Biochemist: The target is an antibiotic biosynthesis monooxygenase from a Caldilineaceae bacterium, and the binder is a 90-residue miniprotein.

Target sequence: MAYFATFQGTAAEEHIDTVHEAVRILEQESQGQPGLIRYEFYQSAENPAIFLLFTIWESAADLRAHVASDAHERHVASLPQGAWAIPPVKTDWLRLD

Starting binder: SSSLLEEYLRRQRETLEEVVEIFRRMGIKSAEEIPPEFETPDYTIRARKRGDRYLVVVFVNDDDDDDDDDYYYYMFPPDGLDDPEEAYSP

Predicted complex (target, then binder):
Amino acid sequence: MAYFATFQGTAAEEHIDTVHEAVRILEQESQGQPGLIRYEFYQSAENPAIFLLFTIWESAADLRAHVASDAHERHVASLPQGAWAIPPVKTDWLRLD
Amino acid sequence: SSSLLEEYLRRQRETLEEVVEIFRRMGIKSAEEIPPEFETPDYTIRARKRGDRYLVVVFVNDDDDDDDDDYYYYMFPPDGLDDPEEAYSP
């Protein structure tokens, strides 16, 4: 039923502040997307270059629609080349019962 | 050895090569000629002008109905199909 996905990436050292501001805006602009249950960014307390997005959606199709949304497309286009030293990669999860 | 990141990057590059070939077969000569959205059997492709570049988002179609399709991002210069850049997002 609910779809759990995380994205973790490592910003390039010179782009940490740029990535931080960009993901802050993305979080703000993503609120209210159809099917969104949770959309929260975190910065690693141990390494400030590491960012985690934790999302919960009513379905995986809702995440796909978010990827196609204007808010998300603006986010992708706003980042400089090389902003991510290690690109964010999606992991999806099953809730343990 | 392949990691999830190495596999993602490899597939992103391979997908770009296939998509550019699709554009060329369609007679597209520059990013501004890419339709805003269209489908092929293998891909759903969206293109949007952002500043002086074009953001192309490619969704990989599949038949298994699990809705966890892969998707990739590319930034194209306005005046050709040469040297698009891979892009990334959480």
């Amino acid at each position: 039923m609910a779809y759990f996905a995380t994205f973790q990436g490592t910003a390039a050292e010179e782009h940490i502040d740029t990535v931080h501001e960009a993901v802050r805006i993305l979080e703000q602009e993503s609120q209210g997307q159809p099917g969104l249950i949770r959309y929260e960014f975190y910065q690693s307390a141990e390494n400030p270059a590491i960012f985690l997005l934790f999302t919960i959606w009513e379905s995986a199709a809702d995440l796909r629609a978010h990827v196609a949304s204007d808010a998300h497309e603006r986010h992708v286009a706003s980042l400089p080349q090389g902003a991510w030293a290690i690109p964010p990669v999606k992991t999806d999860w099953l809730r343990l019962d | 050895s392949s990691s999830l990141l190495e596999e993602y990057l490899r597939r992103q590059r391979e997908t770009l090569e296939e998509v550019v070939e699709i554009f060329r077969r369609m007679g597209i000569k520059s990013a501004e000629e890419i339709p805003p959205e269209f489908e092929t059997p293998d891909y759903t492709i969206r293109a949007r002008k952002r500043g002086d570049r074009y953001l192309v988002v490619v969704f990989v179609n599949d038949d298994d109905d699990d809705d966890d399709d892969d998707y990739y991002y590319y930034m194209f210069p306005p005046d050709g199909l040469d040297d698009p850049e891979e892009a990334y997002s959480p």

Where is the site?

Structural biologist: It spans the target's helical stretch from Ala60 to Ala77, neighbouring strands, and a loop containing Trp84 and Pro87. All structures and binding outcomes here are computed, and none has been measured. Each candidate makes swaps in the best design so far and is compared with it; only improvements carry forward.

Biochemist: True or false: swapping aspartate 68 to glutamine and proline 90 to isoleucine weakens predicted binding.

Structural biologist: True, greatly. The binder's last residue, Pro90, nestles among target Phe7, Phe41, Leu53, Trp84 and Pro88. Isoleucine adds target Phe51 but loses a backbone hydrogen bond to His72, which may matter more. Loop residue Gln68 makes no lasting contact.

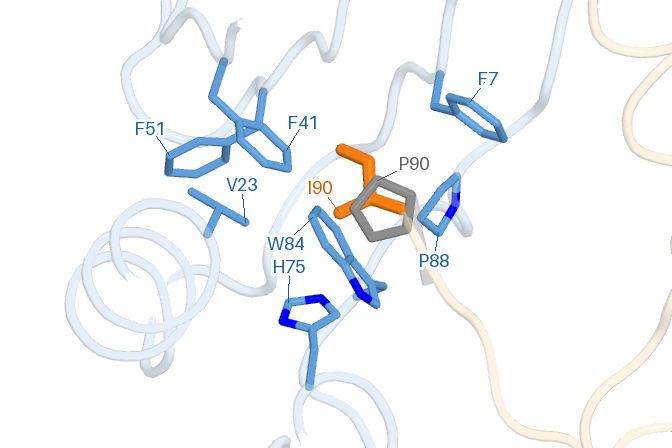
Proline 90 to isoleucine near target Phe7, Phe41 and Trp84, with the old side chain gray, the new orange and target residues blue. Each close-up shows one of several predicted models, with close polar atoms joined by dashes; the text counts only contacts that most of the models share.

Biochemist: Is arginine 46 to tryptophan, with arginine 48 to methionine, predicted to bind more strongly?

Structural biologist: No, it appears far weaker, with no reliable placement. On the binder's second strand, Arg46 forms a salt bridge with target Glu73 and hydrogen-bonds to Ala68's backbone. Removing two positive charges beside that glutamate is plausibly costly.

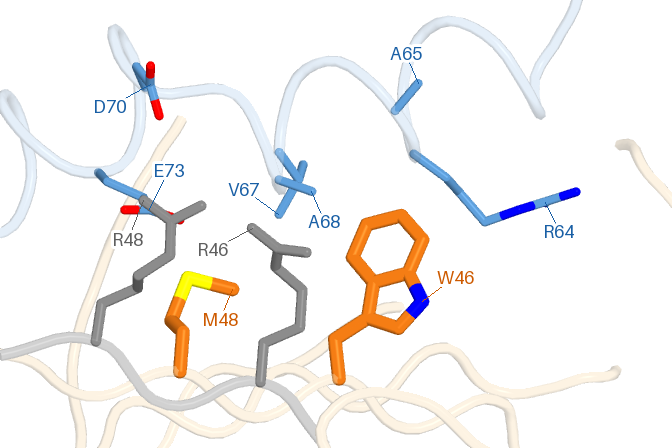
Arginine 46 to tryptophan and arginine 48 to methionine near target Ala68, Asp70 and Glu73.

Biochemist: Describe the change in predicted affinity from aspartate 68 to glycine and proline 84 to alanine.

Structural biologist: It rises, so both loop swaps stay. Asp68 grazes target Lys90 and Asp92; glycine grazes Tyr3, Ala60 and Asp92. Removing an acid near that aspartate may ease repulsion, though Ala84, without steady contacts, could also contribute.

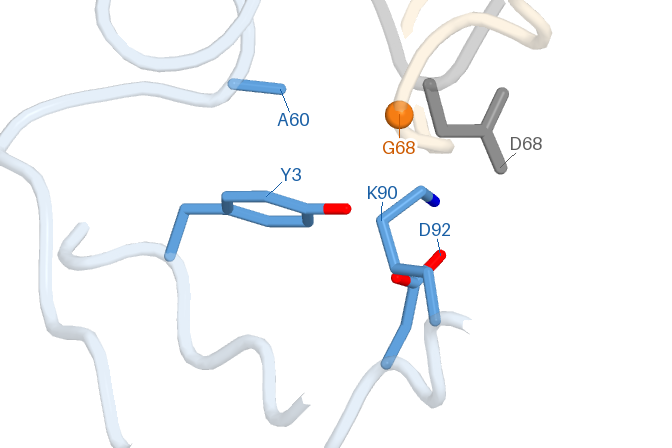
Aspartate 68 to glycine near target Tyr3, Ala60 and Asp92.

Biochemist: Do leucine 9 to glutamate and arginine 50 to tyrosine leave predicted affinity intact?

Structural biologist: No, it drops. On the second strand, Tyr50 still lies against target Glu73, Arg74 and Ala77, but a hydrogen bond replaces the Glu73 salt bridge. Binder Arg48 gains a bridge to target Asp70. In the first helix, position 9 only brushes target Pro87 either way. Either swap could be responsible.

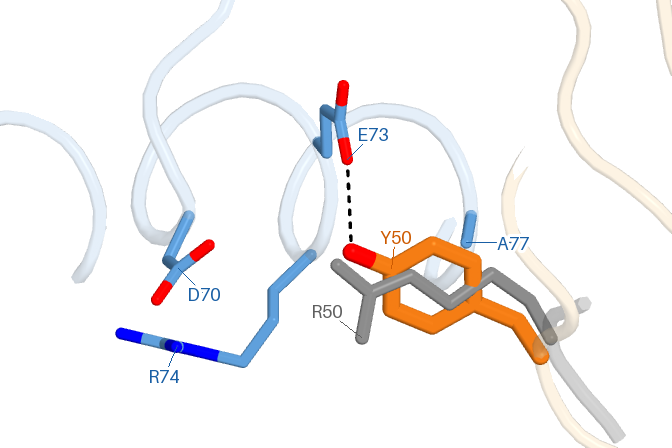
Arginine 50 to tyrosine beside target Glu73, Arg74 and Ala77.

Biochemist: Is leucine 55 to isoleucine, with aspartate 67 to isoleucine, expected to bind worse?

Structural biologist: Yes, worse. On the third strand, Ile55 keeps target Val76 but trades Glu73 for Ala77. Ile67 brings a greasy loop side chain against target Asp92, perhaps a poor match despite the added contact.

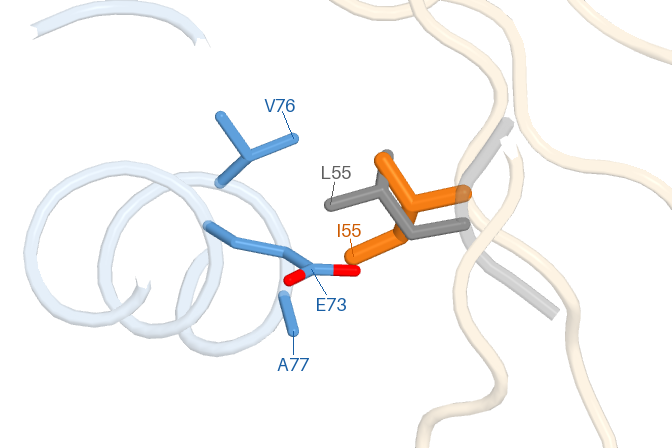
Leucine 55 to isoleucine near target Glu73, Val76 and Ala77.

Biochemist: True or false: arginine 50 to lysine with tyrosine 71 to histidine lowers predicted affinity.

Structural biologist: True, sharply. Lys50 stays positive yet loses the salt bridge to target Glu73 and the packing against Arg74. On the fourth strand, the smaller His71 keeps target Val67 but loses Lys90. Both may cover the surface less well.

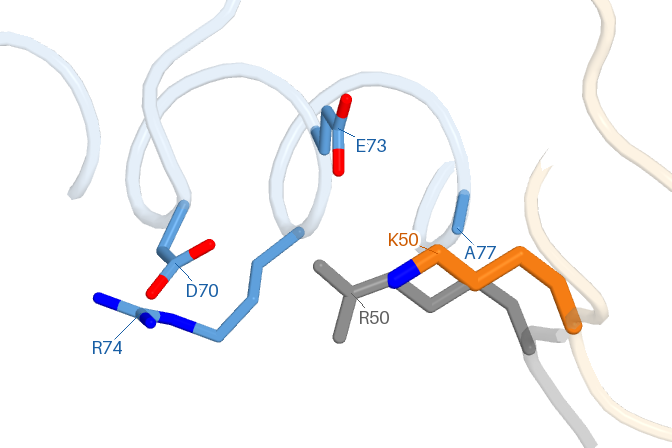
Arginine 50 to lysine beside target Glu73, Arg74 and Ala77.

Biochemist: Is tyrosine 71 to phenylalanine, with serine 89 to valine, predicted to bind more strongly?

Structural biologist: No, much more weakly, although Phe71 adds target Phe7 and Leu63. In the binder's tail, Val89 replaces serine's hydrogen bond to target His72 with packing against His72 and Val76. A branched side chain may crowd that spot.

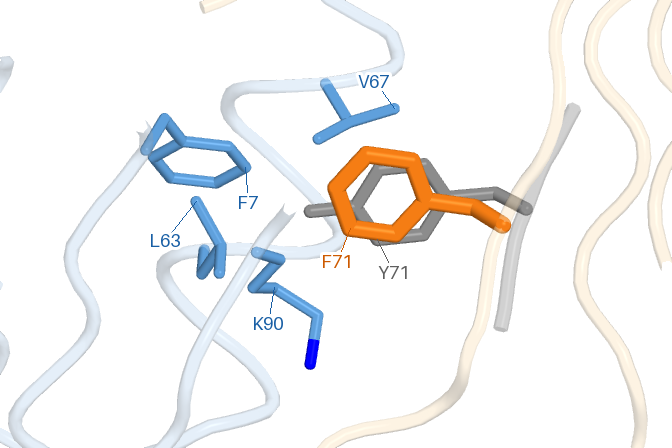
Tyrosine 71 to phenylalanine among target Phe7, Leu63, Val67 and Lys90.

Biochemist: How does predicted affinity change with glycine 68 to tryptophan and tyrosine 88 to arginine?

Structural biologist: It falls steeply, and no convincing complex emerges. Tryptophan may be too bulky for the glycine's loop, while arginine removes the tail's aromatic ring from target Pro87.

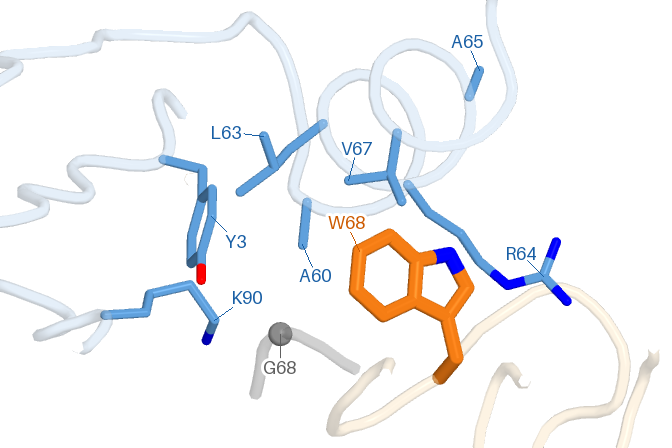
Glycine 68 to tryptophan, overlaid on the earlier design's pose, near target Tyr3, Ala60 and Arg64.

Biochemist: Does predicted affinity survive aspartate 69 to asparagine and tyrosine 71 to phenylalanine?

Structural biologist: Yes, it is about unchanged, so neither stays. Loop residue Asn69 exchanges a salt bridge with target Arg64 for hydrogen bonds to Arg64, Ala60 and Lys90, which may compensate. Phe71 again reaches target Phe7 and Leu63, so it seems tolerable in this pairing.

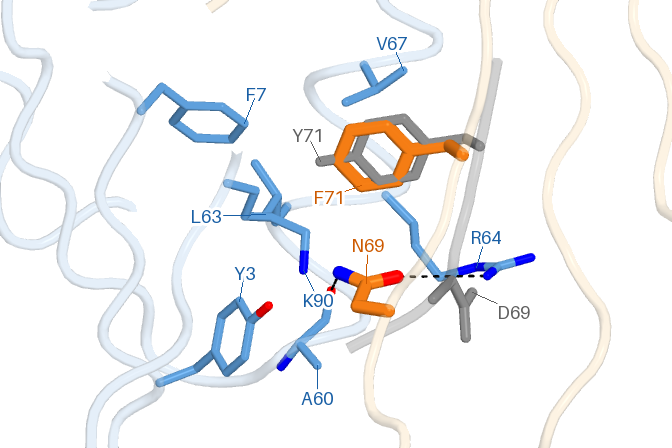
Aspartate 69 to asparagine and tyrosine 71 to phenylalanine near target Phe7, Ala60 and Arg64.

Biochemist: Should we expect worse binding from arginine 50 to tyrosine, glycine 68 to aspartate and tyrosine 88 to proline?

Structural biologist: Yes, far worse. Tyr50 gives up the bridge to target Glu73, and Asp68 puts negative charge back beside target Asp92. Pro88 touches target Trp84 and Pro87, but binder Pro90 loses target Leu53. Repulsion and a reshaped tail are both plausible causes.

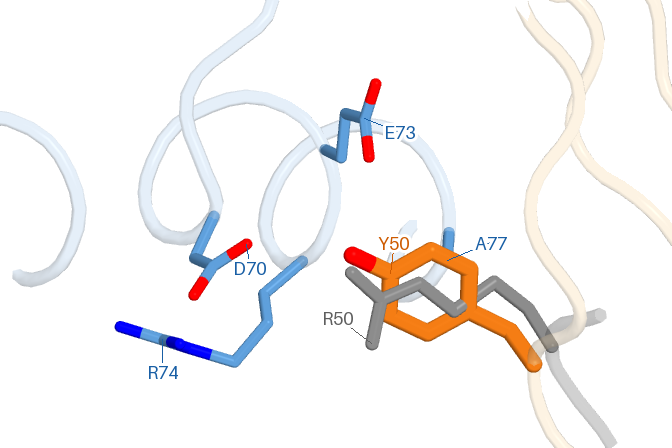
Arginine 50 to tyrosine near target Asp70, Glu73 and Arg74.

Biochemist: True or false: leucine 9 to arginine with tyrosine 71 to phenylalanine is predicted to bind less tightly.

Structural biologist: True, by a wide margin. Arg9 now rests against target Pro87, and Phe71 makes the same added contacts as before, so the contacts don't explain it. Both candidates that give up binder Leu9 for a charge fare badly, though neither isolates that swap.

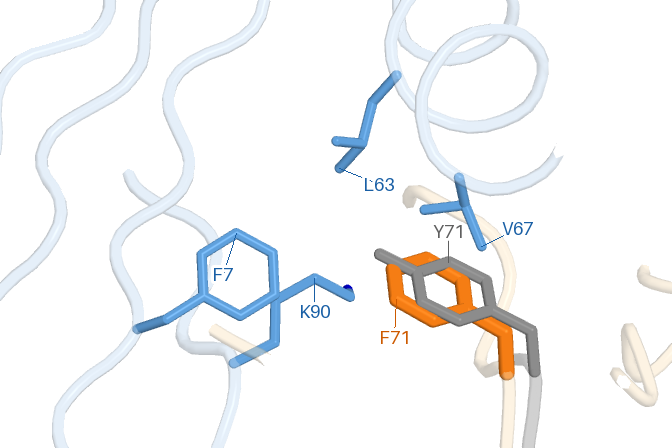
Tyrosine 71 to phenylalanine beside target Phe7, Leu63 and Val67.

Biochemist: Is leucine 4 to isoleucine, with serine 89 to lysine, predicted to strengthen binding?

Structural biologist: No, it appears much weaker, with no dependable pose. The binder's helical Leu4 only skims target Val89 and Thr91, while its Ser89 hydrogen-bonds to target His72. A long, charged lysine may not fit there.

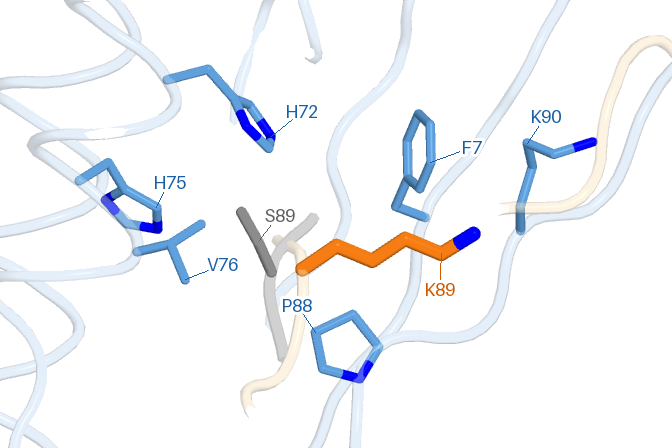
Serine 89 to lysine near target His72, His75 and Val76.

Biochemist: Describe predicted affinity after leucine 5 to phenylalanine, phenylalanine 59 to arginine and proline 90 to alanine.

Structural biologist: It plunges, and the binder's placement becomes uncertain. Three packing sites change together: helical Leu5 on target Pro87 and Val89, third-strand Phe59 on target Arg64 and Val67, and Pro90 in its aromatic pocket. Arg59 could also repel target Arg64.

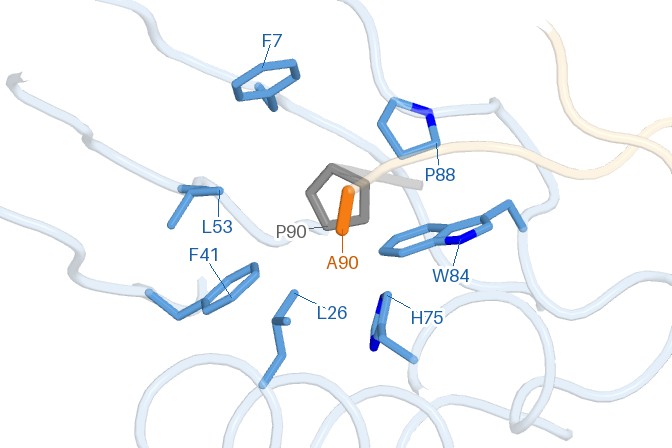
Proline 90 to alanine among target Phe7, Phe41 and Trp84.

Biochemist: Do leucine 4 to phenylalanine and leucine 5 to arginine preserve predicted affinity?

Structural biologist: No, it drops. Phe4 has no steady contact. Arg5 keeps target Pro87 and Val89, adding Ile86 and a hydrogen bond to Pro87's backbone. Placing charge on this nonpolar patch may cost more than those contacts return.

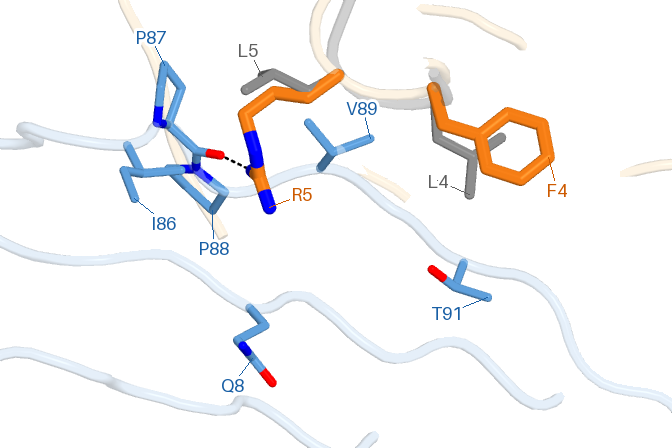
Leucine 4 to phenylalanine and leucine 5 to arginine near target Ile86, Pro87 and Val89.

Biochemist: Are arginine 50 to tyrosine, valine 57 to threonine and aspartate 67 to glutamate expected to make binding worse?

Structural biologist: No, better, and all three carry forward. Tyr50 covers target Glu73, Arg74 and Ala77 without a salt bridge. Third-strand Thr57 grazes target Val67, as valine does, and Glu67 brushes target Ala60. These contacts don't pinpoint the gain, but they suggest the earlier Tyr50 setbacks depend on the accompanying swaps.

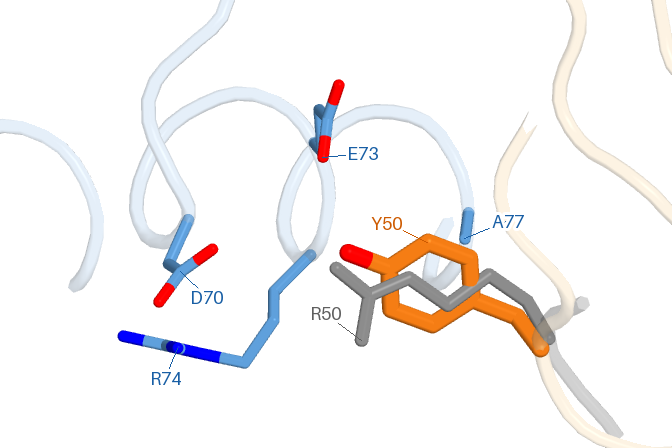
Arginine 50 to tyrosine against target Glu73, Arg74 and Ala77.

Biochemist: True or false: serine 2 to glutamate with serine 89 to glycine loosens predicted binding.

Structural biologist: False; it tightens, and both stay. Glu2, at the binder's start, makes no steady contact. Gly89 loses the hydrogen bond to target His72, while neighbouring Pro90 shifts its packing from target Phe41 and Pro88 to Leu26 and His72. Glycine may let the tail settle better, though it isn't tested alone.

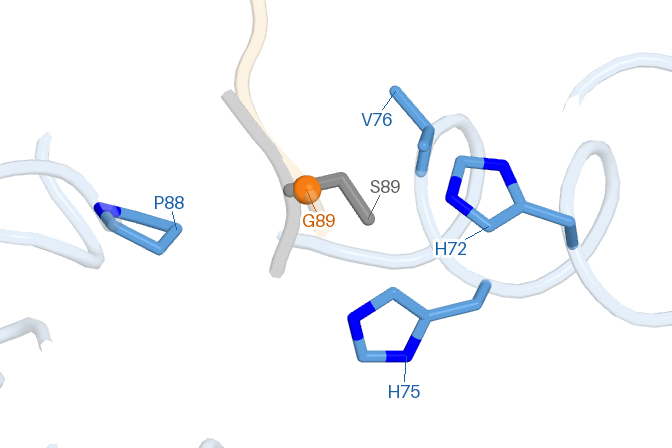
Serine 89 to glycine near target His72, His75 and Val76.

Biochemist: Is arginine 46 to glutamine, with glutamate 86 to methionine, predicted to bind more strongly?

Structural biologist: No, it appears comparable, so neither is kept. Gln46 retains the hydrogen bond to target Ala68's backbone and replaces the Glu73 salt bridge with a hydrogen bond, so polarity may suffice here. Loop position 86 scarcely reaches target Gln81 either way.

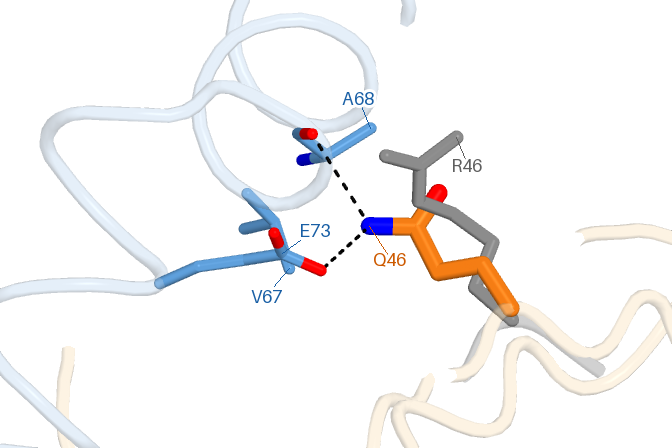
Arginine 46 to glutamine beside target Ala68 and Glu73.

Biochemist: What happens to predicted affinity with arginine 48 to lysine and glutamate 86 to aspartate?

Structural biologist: It holds steady, and neither swap is adopted. Lys48 preserves arginine's salt bridges to target Asp70 and Glu73, suggesting either positive residue serves. Asp86 remains peripheral, just brushing target Gln81.

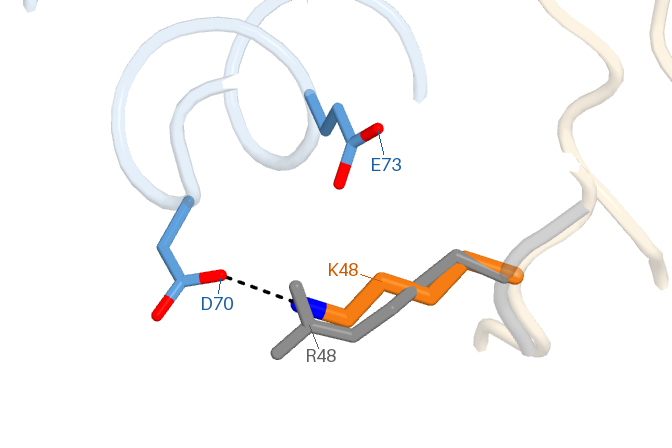
Arginine 48 to lysine beside target Asp70 and Glu73.

Biochemist: Which design is best overall?

Structural biologist: The one carrying Glu2, Tyr50, Thr57, Glu67, Gly68, Ala84 and Gly89. Its modelled interface is confident, and it is predicted to bind far better than the start.

Final binder: SESLLEEYLRRQRETLEEVVEIFRRMGIKSAEEIPPEFETPDYTIRARKYGDRYLVTVFVNDDDDDEGDDYYYYMFPPDGLDDAEEAYGP

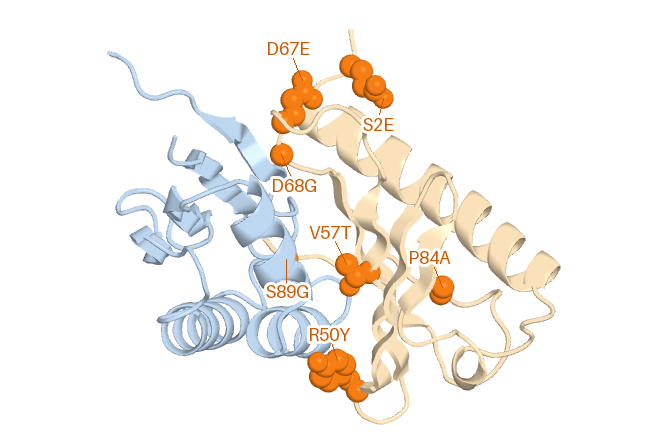
The whole final complex, with the target pale blue, the binder pale orange and side chains differing from the start as orange spheres.

Biochemist: So what does this target want?

Structural biologist: The predictions favor a binder sheet with nonpolar and aromatic side chains, Tyr50, Leu55, Phe59, Tyr71 and Tyr73, covering the target from Arg64 to Ala77. Around them, they favor a hydrogen-bond donor at binder position 46, a positive charge at 48 for target Asp70 and Glu73, and aspartate or asparagine at 69 for target Arg64. Binder Leu5 and Tyr88 cover target Pro87, while Pro90 fills the pocket by target Phe7 and Leu53, with room-giving glycines at binder positions 68 and 89.

Since every candidate combines swaps, the cautions are inferences: avoid charge at binder positions 5 and 9, acid or bulk at 68, larger side chains at 89, and replacing Pro90.